The starting design was an antibody Fv set against a protein of the polynucleotidyl transferase/ribonuclease H fold superfamily from Synechococcales.

Target: MTRLLAIDPGRSKCGLVLCELSRQRVIDGLVLPVDDVFQQIQRWNDEEPISTVLLGNGTGSADWEQRLRPLLPVELVEERGTTLRARARYWTLRPPRGWRRLLPEGLRLPPIDLDAFAALVMLEDHLGVRLDWPNPLRNGHAP

Starting design: VH: QVQLVQSGAEVKKPGASVKVSCKASGYTLTQAYIHWVRQAPGQGLEWMGYIDPESGNTKYNEKFRGKATMTSDTSASTAYMELSSLRSDDTAVYYCARLSDTGLSLLYWGQGTTVTVSS VL: DIVMTQSPSTLSASVGDRVTITCKASQDIKDNLAWYQQKPGKAPKLLISDATSLESGVPSRFSGSGSGTEFTLTISSLQPDDFATYFCQQYWTLPLTFGQGTKLEIK

Every structure and binding outcome here came from computation rather than experiment. Residues are numbered sequentially along each chain, not by an antibody scheme.

The heavy chain covered the end of a target helix and the loop after it, from D125 to R130. Heavy-chain Y33, H35, Y50 and N57 supplied hydrogen bonds there, while heavy-chain D52 and E54 formed salt bridges with target R130. CDR-H3 reached from target V129 to L21 and Q24, and the light chain lay against target T2, H126 and their surroundings. Each mutant was built on, and compared with, the best design so far: the incumbent.

## Heavy-chain E54H

In CDR-H2, E54H put histidine in place of a glutamate that lay against target R130 and paired with its charge. Predicted affinity fell sharply, and the starting design stayed. The mutant could not be placed reliably on the target, so its contacts were unknown, though a mostly neutral histidine would be a poor substitute in a salt bridge.

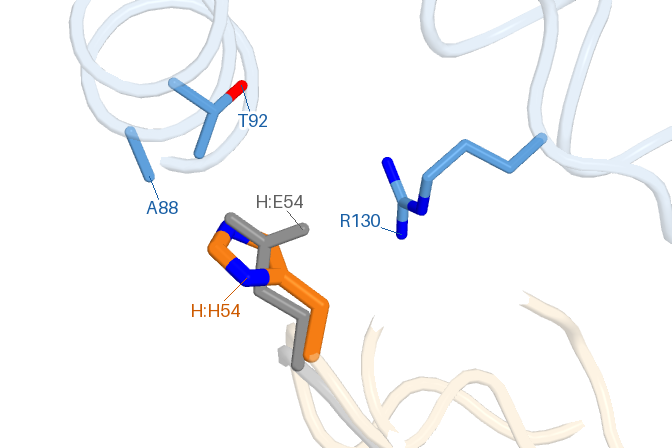
Heavy-chain E54H near target A88, T92 and R130, with the old side chain gray, the new one orange and target residues blue. These views use one predicted model apiece and draw its polar contacts as dashes; the discussion ignores those that don't recur across predictions.

## Heavy-chain S100A

S100A removed the hydroxyl from a CDR-H3 serine whose backbone hydrogen-bonded to target Q24. The replacement produced a gain in predicted binding and was carried forward.

The backbone bond survived. Heavy-chain G103 gained a backbone bond with target S22 and heavy-chain E54 met target T92, although some contact with target D125 was lost. Alanine may have favored a loop shape that presented the backbone better.

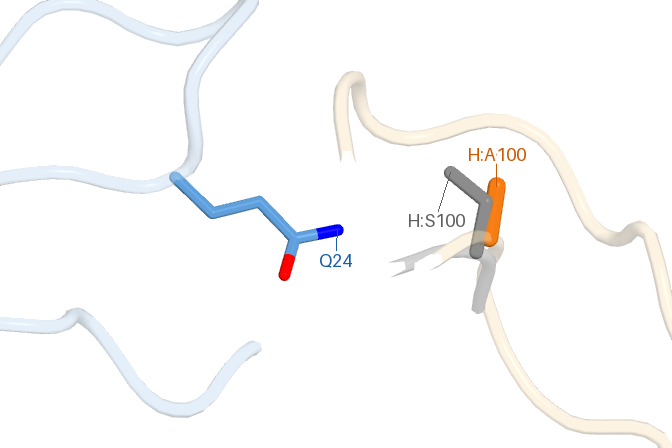
Heavy-chain S100A beside target Q24.

## Heavy-chain E54Q and G103Y

E54Q neutralized the glutamate touching target T92 and R130, while G103Y added a ring to the glycine bonded to target S22 and Q24. The computed effect on binding was unfavorable, and neither was kept.

The glutamine hydrogen-bonded to R130 without a salt bridge. The tyrosine rested against S22 but lost the backbone bond to it. Either loss could have been responsible.

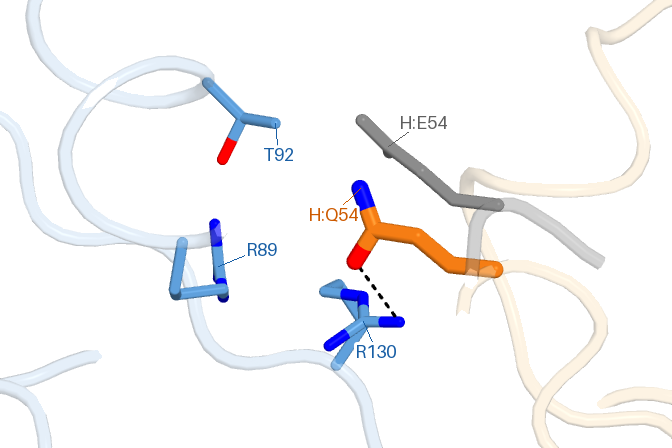
Heavy-chain E54Q with target R89, T92 and R130.

## Heavy-chain G103V

G103V changed only that CDR-H3 glycine, with its backbone bonds to target S22 and Q24. Modelled affinity dropped, leaving the incumbent in place.

Like tyrosine, valine kept the bond to Q24 and lost the one to S22. Added heavy-chain contacts with target E124 and D125 did not compensate. Glycine's small size or flexibility probably let the two backbones meet.

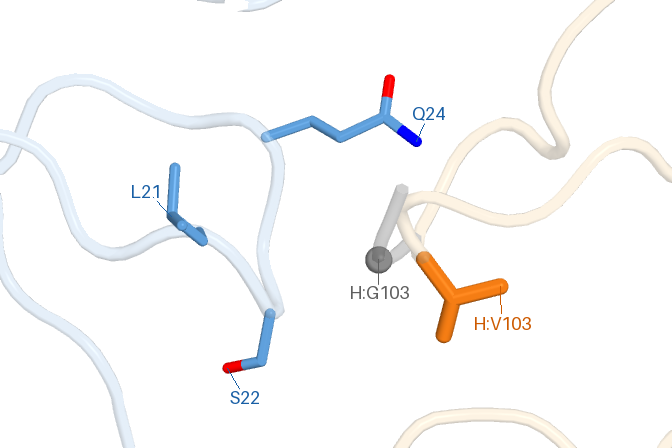
Heavy-chain G103V with target L21, S22 and Q24.

## Heavy-chain Y33W

Y33W enlarged the CDR-H1 ring lying across target G128, V129 and R130. Introduced into the incumbent, it caused a large loss in predicted binding and was discarded. No dependable bound arrangement emerged, so crowding of the target loop by the bulkier tryptophan was only a plausible guess.

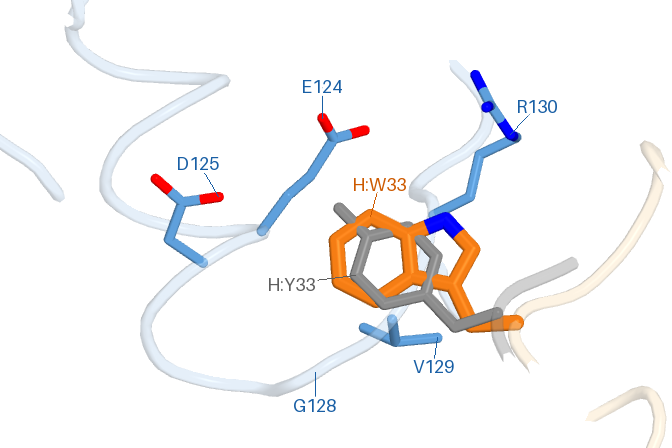
Heavy-chain Y33W among target E124, D125, G128, V129 and R130.

## Light-chain W92Y and T93L

In CDR-L3, W92Y replaced a tryptophan nestled against target T2, L4, S51 and T52, and T93L replaced a threonine that grazed target E75 and H126. The pair was predicted to be unfavorable for binding and was dropped.

The tyrosine only brushed T52, E75 and H126, and the leucine remained as peripheral as the threonine. Packing lost with little in return may explain the result, but the replacements were not tested separately.

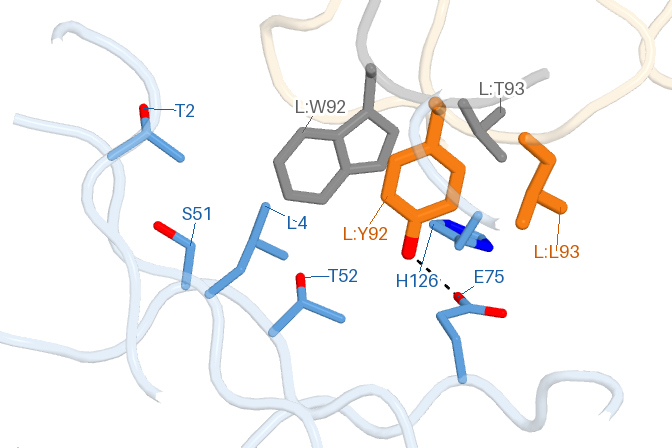
Light-chain W92Y and T93L with target T2, L4, S51, T52, E75 and H126.

## Heavy-chain L99F

L99F placed an aromatic ring where a CDR-H3 leucine touched target V129. Predicted affinity rose, and this mutant became the incumbent.

The phenylalanine covered target G128 as well as V129. Heavy-chain Y33 and Y50 recovered contacts with target D125, and heavy-chain L104 reached target Q24. A broad, flat ring likely suited the backbone left accessible at a glycine.

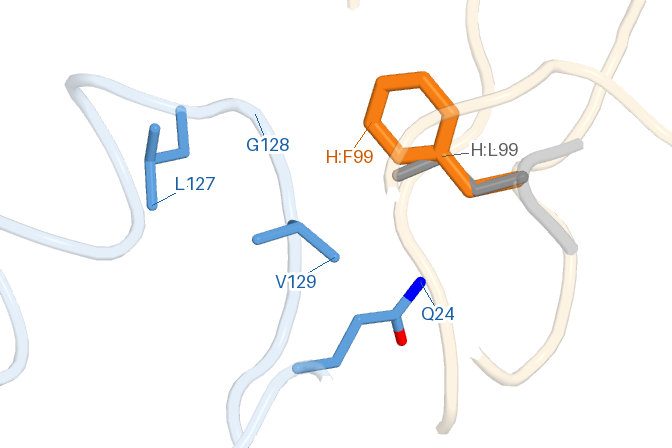
Heavy-chain L99F with target Q24, L127, G128 and V129.

## Heavy-chain A32Y and light-chain W92I

Heavy-chain A32Y enlarged a CDR-H1 residue with no consistent target contact, while light-chain W92I shrank the tryptophan then touching target T2, L4 and S51. Together they brought a gain in computed binding, and both were retained.

The tyrosine merely skimmed target Q24, and the isoleucine held on to T2 alone. Light-chain L94 gained contact with target L127, while heavy-chain contacts slipped, including that of F99 with target G128. These shifts did not readily explain the gain, and neither replacement could be credited alone.

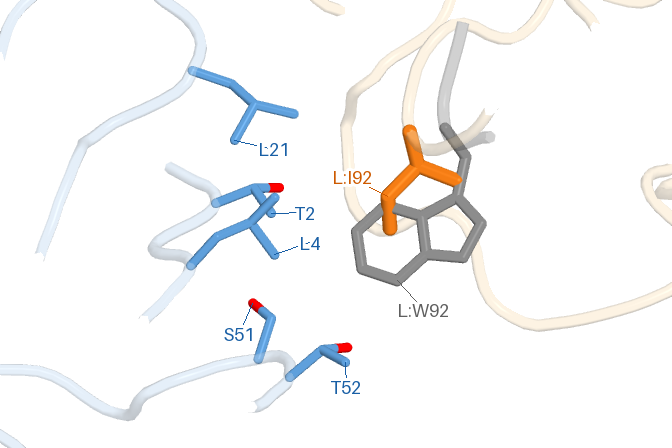
Light-chain W92I with target T2, L4, L21, S51 and T52.

## Heavy-chain Y33F

Y33F took the hydroxyl off the tyrosine covering target G128, V129 and R130. The predicted effect on binding was about neutral, so tyrosine stayed.

Phenylalanine preserved that packing and also touched target E124. Taken with the tryptophan mutant, this suggested that ring size mattered more than the hydroxyl.

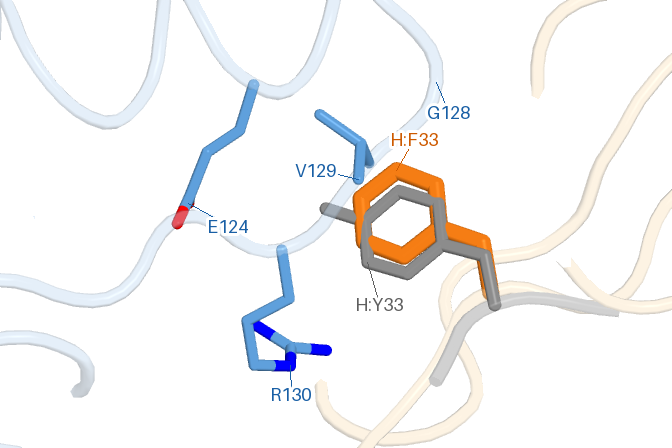
Heavy-chain Y33F with target E124, G128, V129 and R130.

## Heavy-chain L104T

L104T put a small polar residue in place of the CDR-H3 leucine spanning target L21, L127 and V129. Expected affinity fell, and the leucine was kept.

Of that hydrophobic patch, threonine reached only L21. It was probably too short and too polar to cover the rest.

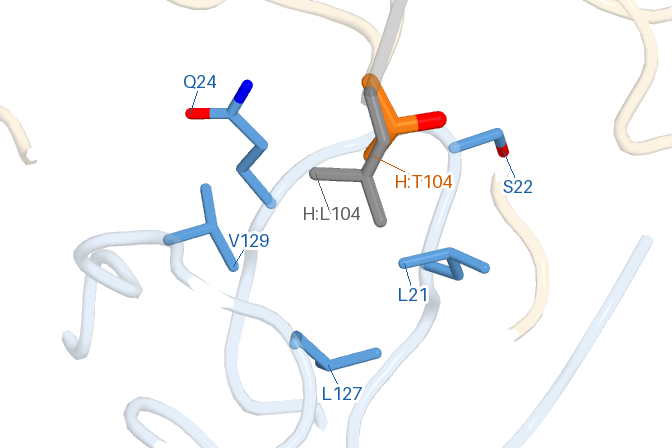
Heavy-chain L104T with target L21, S22, Q24, L127 and V129.

## Heavy-chain F99V and T102V

F99V removed the ring resting on target V129, and T102V made a residue at the fringe of target S22 and Q24 nonpolar. In the incumbent, they produced a loss in modelled binding and went no further.

Both valines made only glancing contact, and heavy-chain L104 lost target L127. Reduced bulk at position 99 would fit the earlier preference for phenylalanine over leucine, although T102V may have contributed.

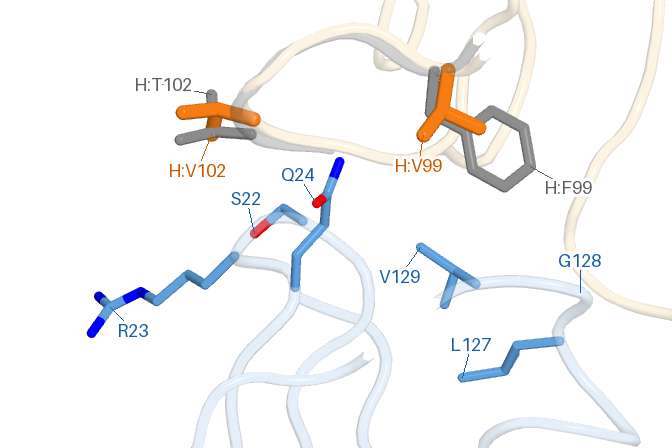
Heavy-chain F99V and T102V with target S22, R23, Q24, L127, G128 and V129.

## Heavy-chain A100N

A100N introduced an amide side chain where alanine's backbone bonded to target Q24. Its computed effect on binding was roughly neutral, and alanine remained.

Asparagine made the same backbone bond and nothing more. Serine had made it too, so its poorer showing may have reflected loop shape rather than polarity.

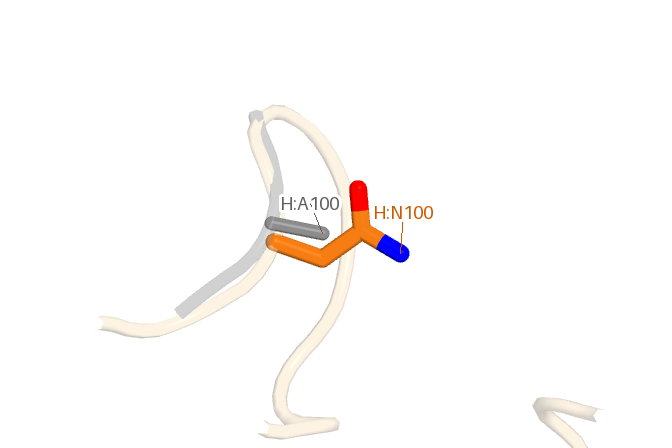
Heavy-chain A100N, with no target residue near enough to be drawn.

## Heavy-chain Y50H

Y50H shortened a CDR-H2 tyrosine that hydrogen-bonded to the backbone of target D125 and pressed against D125 and G128. Predicted affinity fell steeply, and the incumbent stood.

Histidine kept the hydrogen bond and the G128 contact but no longer packed against D125. Packing also lapsed between heavy-chain E54 and target R130, and between light-chain L94 and target L127. New bonds from heavy-chain Y33 to D125 did not offset this, suggesting that the longer tyrosine helped seat the wider interface.

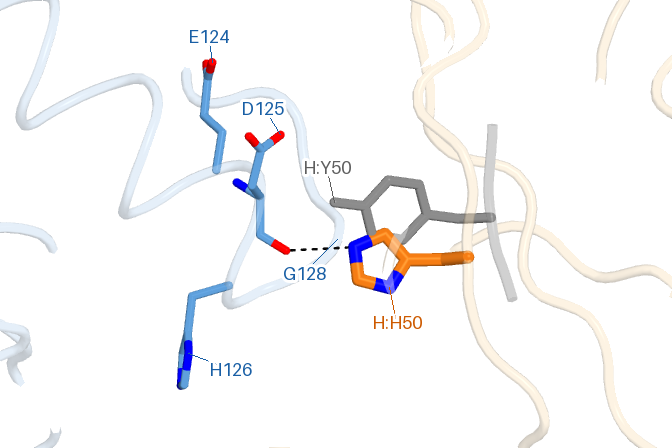
Heavy-chain Y50H with target E124, D125, H126 and G128.

## Heavy-chain T102Y

T102Y put a large ring on the CDR-H3 position that had only grazed target S22 and Q24. It produced a gain in predicted binding and was adopted.

The tyrosine settled against S22. Light-chain D50 also hydrogen-bonded to target S22, light-chain Y91 met target L21, and heavy-chain L104 regained target Q24. The added reach may have helped both chains close around this helix end.

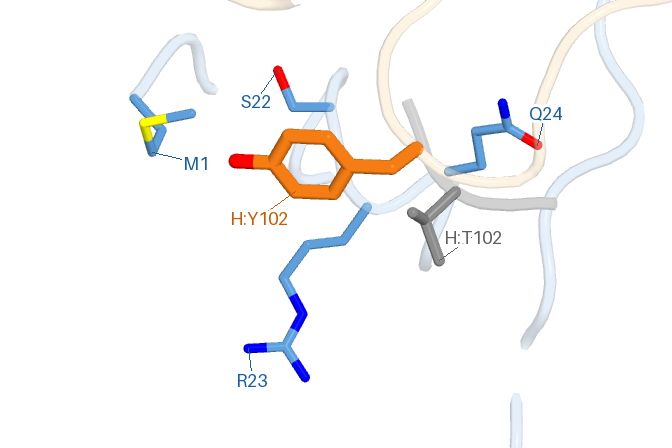
Heavy-chain T102Y with target M1, S22, R23 and Q24.

## What the predictions favored

The best design overall: VH: QVQLVQSGAEVKKPGASVKVSCKASGYTLTQYYIHWVRQAPGQGLEWMGYIDPESGNTKYNEKFRGKATMTSDTSASTAYMELSSLRSDDTAVYYCARFADYGLSLLYWGQGTTVTVSS VL: DIVMTQSPSTLSASVGDRVTITCKASQDIKDNLAWYQQKPGKAPKLLISDATSLESGVPSRFSGSGSGTEFTLTISSLQPDDFATYFCQQYITLPLTFGQGTKLEIK

It carried heavy-chain A32Y, L99F, S100A and T102Y with light-chain W92I, and its predicted binding was far better than the start's, with a confidently modelled interface.

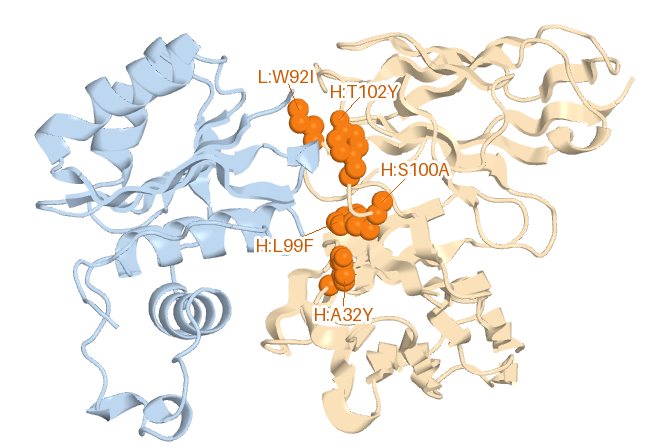
The whole final complex, with the target pale blue, the binder pale orange and side chains that differ from the start as orange spheres.

Against target D125 to R130, the predictions favored well-sized heavy-chain aromatics: tyrosine or phenylalanine at 33, tyrosine at 50 and phenylalanine at 99. They also favored keeping heavy-chain E54 near target R130, although only heavy-chain D52 retained a salt bridge in the final model.

Around target L21 to Q24, they favored a CDR-H3 that bonded through its backbone, with alanine or asparagine at 100 and glycine at 103. Tyrosine at 102 added packing, and leucine at 104 bridged the hydrophobic patch. Light-chain I92 and heavy-chain Y32 were supported only as a pair, just as light-chain Y92 and L93 were disfavored only together.

The heavy-chain choices to avoid, by these predictions, were histidine at 50 or 54, tryptophan at 33, added bulk at 103 and a short polar side chain at 104.